# Shaping an antibody against glycine cleavage system H protein

A tryptophan sits beside a lysine in a loop of glycine cleavage system H protein, our target. Around it lie short strands and a helix bearing nonpolar side chains. What should an antibody offer such a surface?

The target sequence: MGVVRGCEVPEDLLYNIDNNVWIRKESDGTATVGLTSYACSLAGQIVSYTPKKVGKAVKKDKSCATVESGKWVGPAKTPVSGEVVATNDAVAAKPGLINEDPYGEGWLVKIKPDDWDGETGDLKTGGDALAAFEAKMDSDGFGGC

The starting antibody Fv: VH: QVQLVQSGAEVKKPGSSVKVSCKASGGDLDNLALSWVRQAPGQGLEWMGWILIEPGAANYAQKFQGRVIITADESSNTAYMELNSLKSEDTAVYYCAKILYDEGPSIPWFRLVALDIWGQGTMVTVSS VL: DIVLTQTPLSLPVSLGDQASISCRSSQSLVDDDGDTYLHWYLQKPGQSPKLLIYKASNRYSGVPDRFSGSGSGTDFTLKISRVEAEDLGVYFCSQSINIRTETFGAGTKLELK

Structure prediction before any mutation:
């Protein structure tokens, strides 16, 4: 488990640093998308979650879900194009689960990727992700989770 | 510039419902968010709720929770406000208004600020 | 809920006068980033409200520079340096510090003496 300024950054995930999202390919060929712990710290307490419906096609860097906090509203931008194949009923019932467990139970959508190999080349992982998040935190003036 | 056009005036009986539409056109309609505000004759402004057109996520003022339903048609950039169980005190002009926002910090999120573009208003009269 | 109290409720003026309208909030309208979420609208007779000032002091596009907003925390002022006939109407302050609860002041009617 990587940590940058107190923010957990699992080293086994792929990250879009600028959009502050993670993606994990599952053994069944689907991929799970969620917010980073850093994104959750910036947003504050999440109170609303509206995913794209199952069956909807989404494009890389476009919304796959909308989340709302007391101060912010906006998209979680999918790291890959594909079809939404699952949404998270536990998060729908309790949106704060995103804050409590962003890398586990707080996932946002599952996607069947159109072209995983072709679209993940700009994503970061491991030590490169940790370094990139630290640089982003510097640029953002962020002190820590 | 974005323009908001609302449906026409309505006369309703107590206990009925009204559904007012608000269609956005022109300008940049990305991440369109619309608020509903009403004004009884000779009175001030009263916020009812707002909606993000895509994905249709709505938020309601506590006073109207359970009586108002705000929905959207993403394909036509149209919002709808339905107010149920009408009473005479619901007689008002109903406005839709576009939400001005600031862009967020390190994620592509928005902070809702003020109401910059207003529809023409829809008079709803509730009388026996 | 955050209560906004406007004073005066009616402000009689002559054209060319300077006018000043107050809005006081029951709670601070400054967020944790230091931004202030107090806004001003003008509603002319028979018209929809129009945004004048957002975030306490920022003039909206197309608003003349005779309008200025100031204040922080809980006390805010809208000033008109020289009232013109087109400025007559009702002025509302509003707050959006929490996006789930928006409120308006009761309004200040700017009218000719």
């Amino acid at each position: 488990m990587g940590v940058v300024r107190g923010c957990e950054v699992p080293e086994d995930l792929l990250y879009n640093i600028d959009n502050n999202v993670w993606i994990r390919k599952e053994s069944d060929g689907t991929a799970t998308v969620g917010l980073t712990s850093y994104a959750c710290s910036l947003a504050g307490q999440i109170v609303s979650y509206t995913p794209k419906k199952v069956g909807k096609a989404v494009k890389k860097d476009k919304s796959c879900a909308t989340v709302e906090s007391g101060k912010w509203v906006g998209p979680a931008k999918t790291p890959v194009s594909g079809e939404v194949v699952a949404t998270n009923d536990a998060v729908a019932a309790k949106p704060g689960l995103i804050n409590e467990d962003p890398y586990g139970e707080g996932w946002l959508v599952k996607i069947k990727p159109d072209d995983w190999d072709g679209e993940t080349g700009d994503l970061k992982t491991g030590g490169d992700a940790l370094a990139a998040f630290e640089a982003k935190m510097d640029s953002d003036g962020f002190g820590g989770c | 510039q974005v323009q908001l056009v609302q449906s026409g005036a309505e006369v309703k009986k107590p206990g009925s419902s009204v559904k007012v539409s608000c269609k956005a056109s022109g300008g940049d309609l990305d991440n369109l968010a619309l608020s509903w505000v009403r004004q009884a004759p000779g009175q001030g402004l009263e916020w009812m709720g707002w909606i993000l057109i895509e994905p249709g996520a709505a938020n309601y003022a506590q006073k109207f929770q359970g009586r108002v339903i705000i929905t959207a048609d993403e394909s036509s950039n149209t919002a709808y406000m339905e107010l149920n169980s009408l009473k005479s005190e619901d007689t008002a002009v109903y406005y839709c208004a576009k939400i001005l926002y600031d862009e967020g910090p390190s994620i592509p999120w928005f902070r809702l600020v003020a109401l910059d573009i207003w529809g023409q208003g829809t008079m709803v009269t509730v009388s026996s | 809920d955050i209560v906004l109290t406007q004073t005066p409720l009616s402000l009689p003026v002559s054209l060319g006068d300077q006018a000043s309208i107050s809005c006081r909030s029951s709670q601070s309208l400054v967020d944790d980033d230091g931004d202030t979420y107090l806004h001003w609208y003008l509603q002319k007779p028979g018209q929809s409200p129009k945004l004048l000032i957002y975030k306490a002091s920022n003039r909206y596009s197309g608003v003349p520079d005779r309008f200025s907003g100031s204040g922080s925390g809980t006390d805010f002022t809208l000033k008109i340096s020289r009232v013109e006939a087109e400025d007559l109407g009702v002025y509302f302050c509003s707050q959006s510090i929490n996006i789930r609860t928006e409120t308006f002041g009761a309004g200040t009617k700017l009218e000719l003496k």

All structures here are computer models, and all outcomes are predicted from them rather than measured. Numbering runs sequentially along each chain. Antibody residues are marked heavy or light, and all others belong to the target. Each round is compared with the baseline, the best design so far.

## Leucine in place of heavy Pro55

Heavy Pro55, in CDR-H2, rests against Thr50 and Thr66. What does leucine do here?

It scores level with the baseline and is not kept. Leucine trades Thr50 for Gly74 and Pro75, while heavy Glu54 loses its salt bridge to Lys52. Gains and losses may cancel.

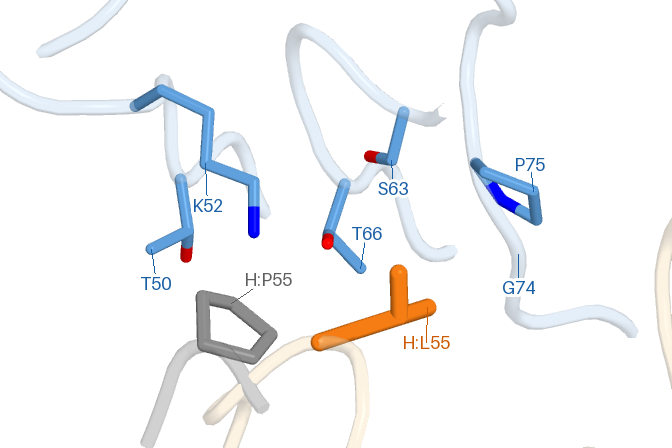
Leucine in place of heavy Pro55 near Thr66, Gly74 and Pro75, with the old side chain gray, the new orange and target residues blue. These views use one predicted model apiece and draw its polar contacts as dashes; the text goes by what most predictions agree on, which may be fewer bonds.

## Asparagine in place of heavy Trp109

Heavy Trp109, in CDR-H3, lies against Leu35, Ala43, Val67 and Trp72 through Pro75, and hydrogen-bonds to the Pro75 backbone. How does asparagine compare?

It scores far below the baseline and is dropped. Only the Trp72 contact survives, suggesting that a small polar side chain cannot fill this largely hydrophobic pocket.

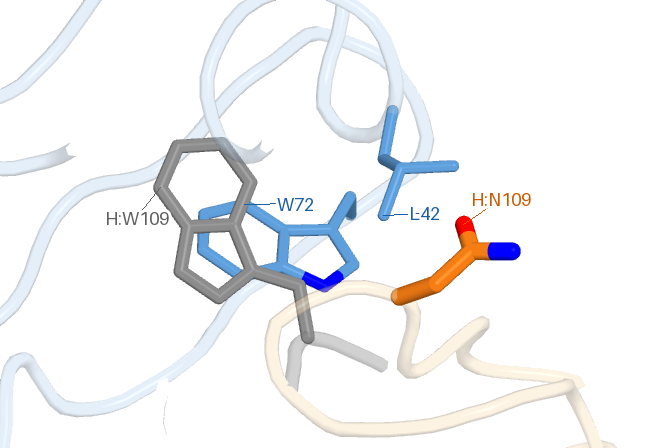
Asparagine in place of heavy Trp109 near Leu42 and Trp72, with the old binder overlaid on the new pose.

## Isoleucine in place of heavy Ala57 and Arg111, methionine in place of heavy Trp109

Heavy Ala57 grazes Thr50 and Glu68, heavy Trp109 fills its pocket, and heavy Arg111 leans on Lys71 and Trp72. What follows from these aliphatic substitutions?

The combination is inferior by the score, so the baseline stands. Heavy Ile57 meets Thr50 and Thr66, and heavy Ile111 retains arginine's partners. Methionine gives up Leu35, Ala43 and Pro75, a plausible cause, though not an isolated one.

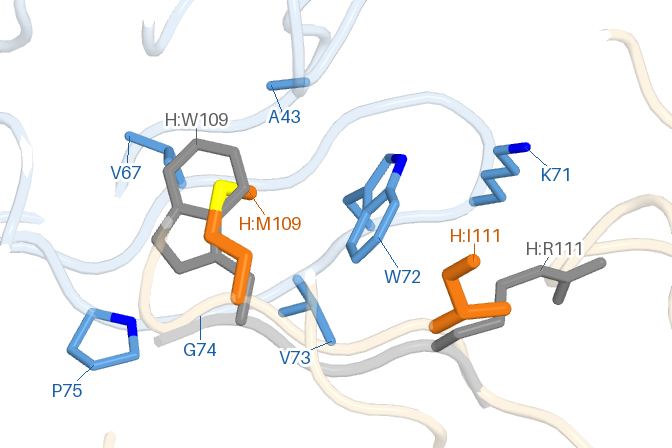
Methionine in place of heavy Trp109 and isoleucine in place of heavy Arg111, with Val67 and Lys71 through Pro75.

## Glutamate in place of heavy Gly56, alanine in place of heavy Ser106, tyrosine in place of heavy Phe110

Heavy Gly56 has no lasting contact. Heavy Ser106 touches Leu42 and hydrogen-bonds to Asp140 and, through its backbone, Lys136. Heavy Phe110 rests on Val73, also pairing with it backbone to backbone. Which way does the prediction move?

These substitutions are expected to enhance affinity, and all enter the baseline. Heavy Glu56 adds a backbone hydrogen bond to Thr66, while heavy Pro55 gains Gly74 and Pro75. Alanine sheds the Asp140 bond, and tyrosine keeps only the backbone pairing. A better-seated CDR-H2 may explain the gain, but the credit cannot be divided.

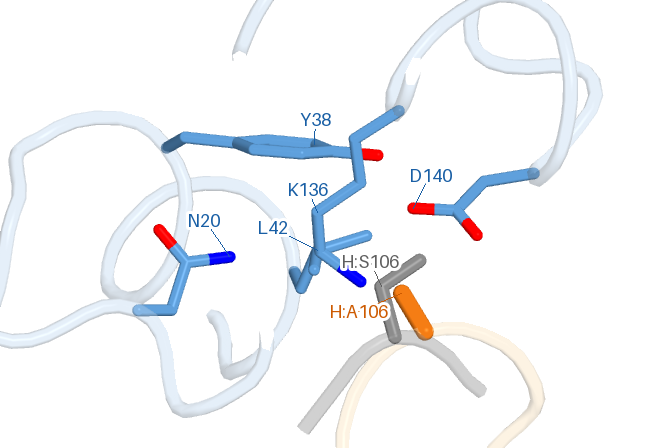
Alanine in place of heavy Ser106, with Leu42, Lys136 and Asp140.

## Tyrosine in place of heavy Glu56, lysine in place of heavy Asn59, phenylalanine in place of heavy Tyr110

Heavy Glu56 and Tyr110 make those backbone bonds, and heavy Asn59 hydrogen-bonds to Glu68. How does this trio fare?

It scores below the baseline and is set aside. Both backbone bonds persist, tyrosine reaches Thr50, lysine forms a salt bridge with Glu68, and phenylalanine regains the Val73 packing. Although heavy Ile107 loses Ala39, the contacts do not readily explain the decline.

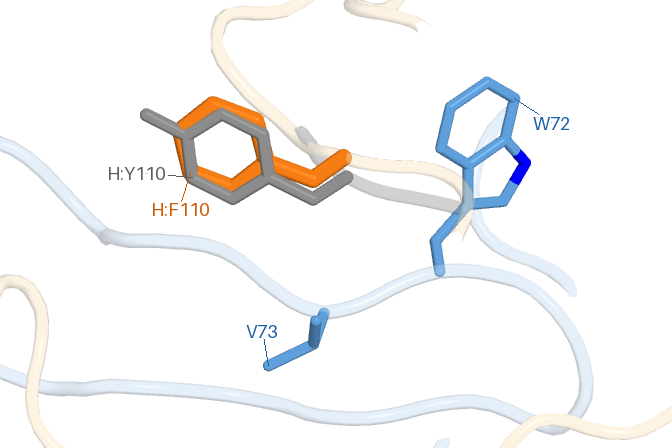
Phenylalanine in place of heavy Tyr110, with Trp72 and Val73.

## Tyrosine in place of heavy Ile107

Heavy Ile107 nestles against Asn20, Ala39 and Leu42. What happens with an aromatic ring here?

Tyrosine is expected to reduce affinity, and isoleucine stays. The new residue hydrogen-bonds to Lys77 but abandons the old partners, and heavy Ala106 loses Leu42, Lys136 and Asp140. The ring probably fits poorly against the helix.

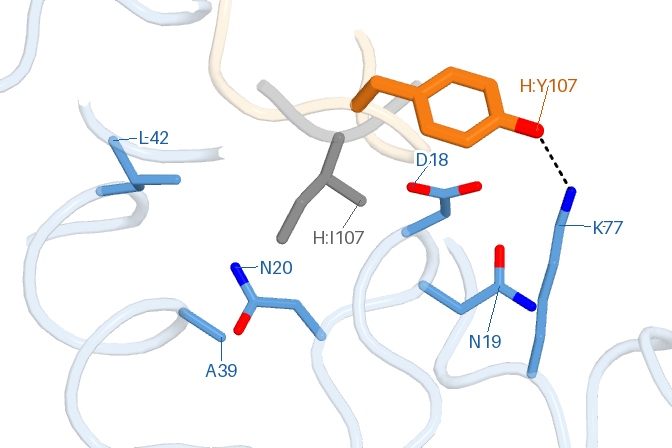
Tyrosine in place of heavy Ile107, with Asn20, Ala39, Leu42 and Lys77.

## Valine in place of heavy Ala106, glycine in place of heavy Pro108

Heavy Ala106 contacts Leu42, Lys136 and Asp140, while heavy Pro108 only skims Pro75 and Lys77. What does changing both do?

The score is essentially unchanged, and neither is adopted. Both new residues make only faint contact, but heavy Pro105 now meets Leu42 and Trp72, perhaps compensating.

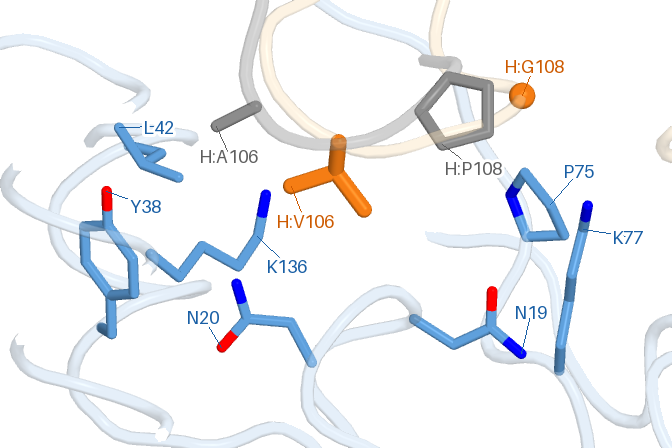
Valine in place of heavy Ala106 and glycine in place of heavy Pro108, near Leu42, Pro75 and Lys136.

## Histidine in place of heavy Gly104

Heavy Gly104 just brushes Trp72. What difference does a side chain make?

Histidine is superior by the score and joins the baseline. It settles against both Leu42 and Trp72, and heavy Trp109 gains Ala39. The ring probably covers nonpolar surface that glycine leaves bare.

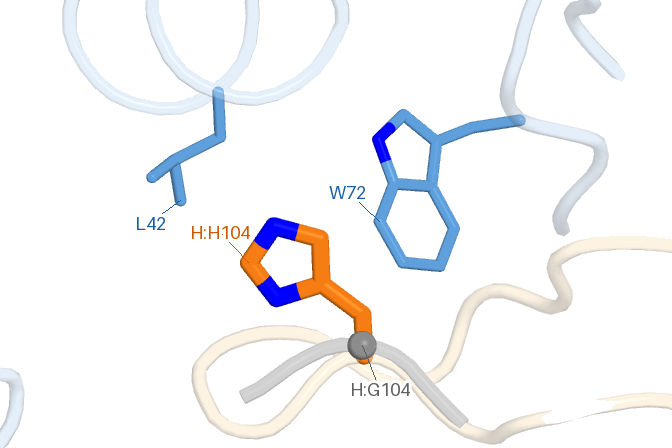
Histidine in place of heavy Gly104, with Leu42 and Trp72.

## Valine in place of heavy Pro55

Heavy Pro55 now lies against Thr66, Gly74 and Pro75. How does valine compare?

Valine scores below the baseline, so proline remains. It merely grazes Ser63 and Thr66, and the backbone bond from heavy Glu56 to Thr66 disappears. Proline may shape the loop for that bond, which had not yet formed when leucine was tolerated.

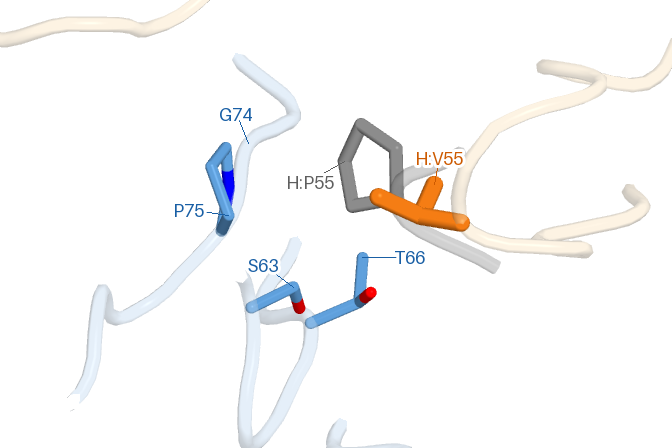
Valine in place of heavy Pro55, with Ser63, Thr66, Gly74 and Pro75.

## Isoleucine in place of heavy Leu112

Heavy Leu112 touches Val73. What comes of moving its branch point?

Predicted affinity holds about steady, and the baseline keeps leucine. Isoleucine makes no persistent target contact, so this touch on Val73 seems dispensable.

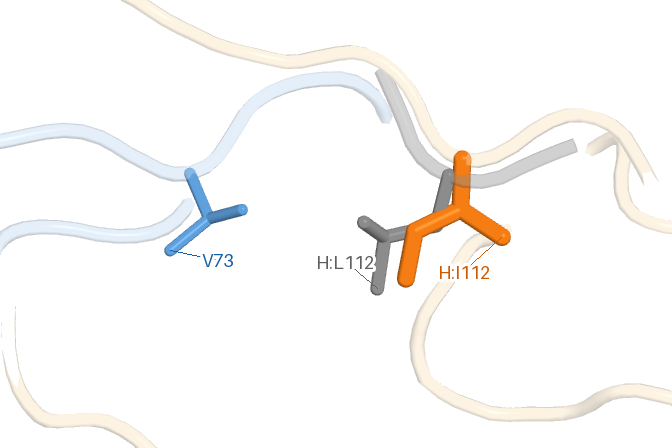
Isoleucine in place of heavy Leu112, with Val73.

## Phenylalanine in place of heavy Trp109, histidine in place of light Arg100

Heavy Trp109 occupies the pocket, bonded to the Pro75 backbone. Light Arg100, in CDR-L3, touches Val47 and forms a salt bridge with Glu68. Where do these smaller residues leave the design?

It scores above the baseline, and both substitutions are carried forward. Phenylalanine loses Leu35, Ala39 and the hydrogen bond but contacts Ala43, Val67 and Trp72 through Pro75. Histidine hydrogen-bonds to Glu68, and heavy Ile107 gains Ala43. A hydrophobic ring apparently suffices in the pocket, though either substitution could supply the gain.

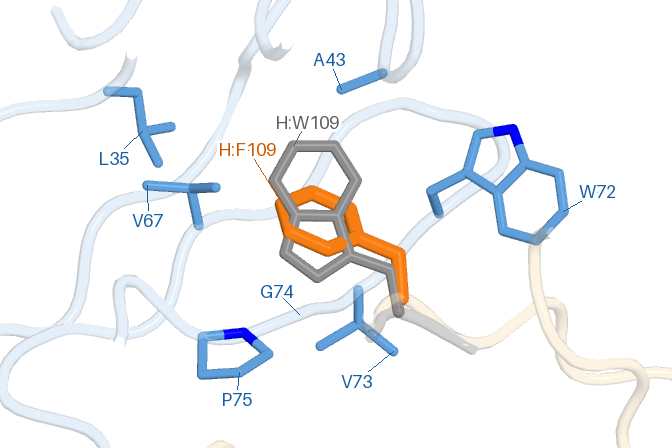
Phenylalanine in place of heavy Trp109, with Ala43, Val67 and Trp72 through Pro75.

## Valine in place of heavy Glu54, leucine in place of heavy Pro55

Heavy Glu54 hardly reaches Lys52 and Ser63, while heavy Pro55 rests on Thr66, Gly74 and Pro75. What does this nonpolar pair do?

It is inferior by the score and is discarded. Valine only brushes Lys52, and leucine keeps proline's partners. Yet heavy Glu56 again loses its bond to Thr66, a possible cause that cannot be pinned on either substitution.

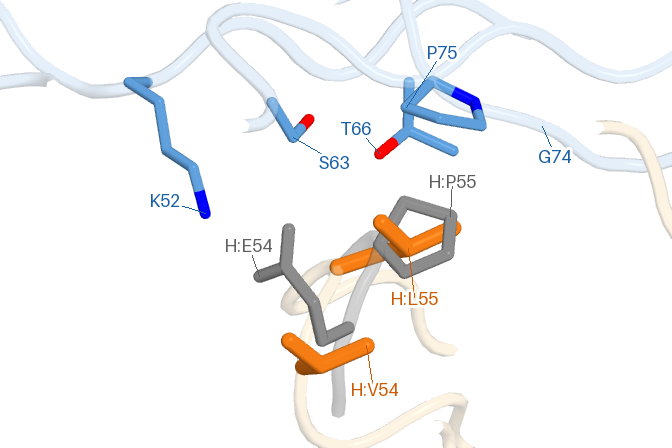
Valine in place of heavy Glu54 and leucine in place of heavy Pro55, with Lys52, Thr66, Gly74 and Pro75.

## Valine in place of heavy His104, histidine in place of heavy Phe109, methionine in place of light Ile99

Heavy His104 spans Leu42 and Trp72, and heavy Phe109 fills the pocket. Light Ile99 lies along Lys71 through Val73 and pairs backbones with Gly70. How does the design respond?

The changes are expected to reduce affinity greatly, and none is kept. Valine loses Leu42, histidine loses Ala43, Val67 and Pro75, and methionine gains Glu68 but loses the Gly70 bond. Heavy Glu56 also loses a salt bridge to Lys52. A polar residue in the pocket recalls the asparagine round, though any of these losses may contribute.

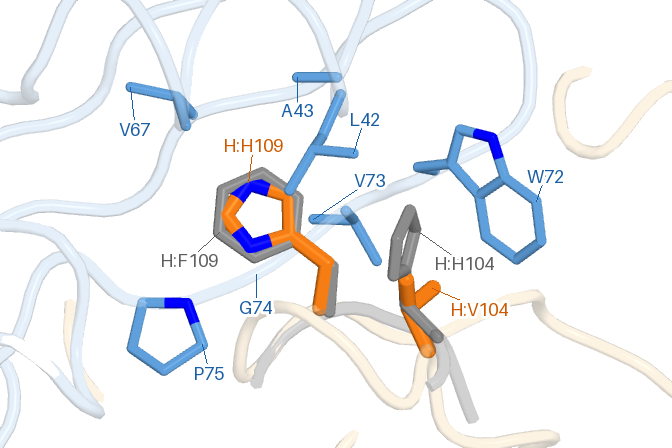
Valine in place of heavy His104 and histidine in place of heavy Phe109, with Leu42, Ala43, Val67 and Trp72.

## Tyrosine in place of heavy Glu103, valine in place of light Ile97

Heavy Glu103 skims Trp72, and light Ile97 skims Gly70. What happens when these peripheral residues change?

The pair scores below the baseline, which is retained. Both new residues remain marginal, while light Asn98 loses Gly70, and light Ile99 and heavy Leu112 lose Val73. Any effect seems indirect, and the contacts leave its cause uncertain.

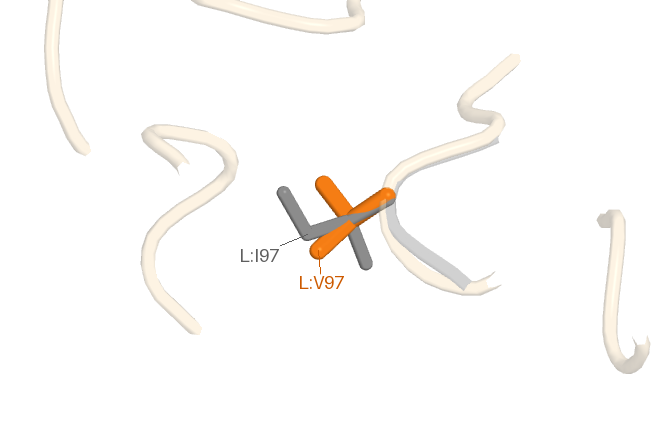
Valine in place of light Ile97, with no target residue near enough to draw.

## What the target asks of a binder

The best design carries heavy Glu56, His104, Ala106, Phe109 and Tyr110 with light His100. It scores far above the start, and its interface is modelled with confidence.

Its sequence: VH: QVQLVQSGAEVKKPGSSVKVSCKASGGDLDNLALSWVRQAPGQGLEWMGWILIEPEAANYAQKFQGRVIITADESSNTAYMELNSLKSEDTAVYYCAKILYDEHPAIPFYRLVALDIWGQGTMVTVSS VL: DIVLTQTPLSLPVSLGDQASISCRSSQSLVDDDGDTYLHWYLQKPGQSPKLLIYKASNRYSGVPDRFSGSGSGTDFTLKISRVEAEDLGVYFCSQSINIHTETFGAGTKLELK

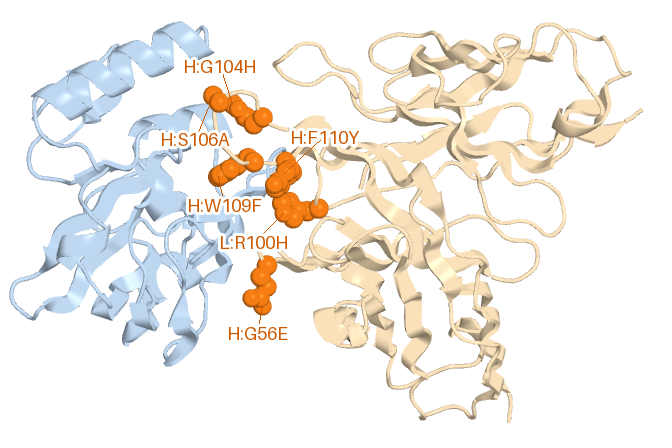
The final complex, target pale blue and binder pale orange, with side chains that differ from the start as orange spheres.

The predictions favor a hydrophobic aromatic at heavy 109, in the pocket lined by Ala43, Val67 and Trp72 through Pro75. Nearby, they favor histidine at heavy 104 across Leu42 and Trp72, and isoleucine at heavy 107 against the helix. In CDR-H2, they favor heavy Pro55 beside heavy Glu56, which engages Thr66 and Lys52.

The best model also keeps backbone pairing from heavy 110 to Val73 and from light 99 to Gly70, with heavy Asn59 and light His100 hydrogen-bonding to Glu68. Light Asp31, Asp32 and Asp33 form salt bridges with Lys71, though no round tests them.

The predictions argue against polar residues at heavy 109, tyrosine at heavy 107, valine at heavy 55, and changes that cost the Thr66 backbone bond. A new salt bridge or hydrogen bond does not by itself promise higher predicted affinity.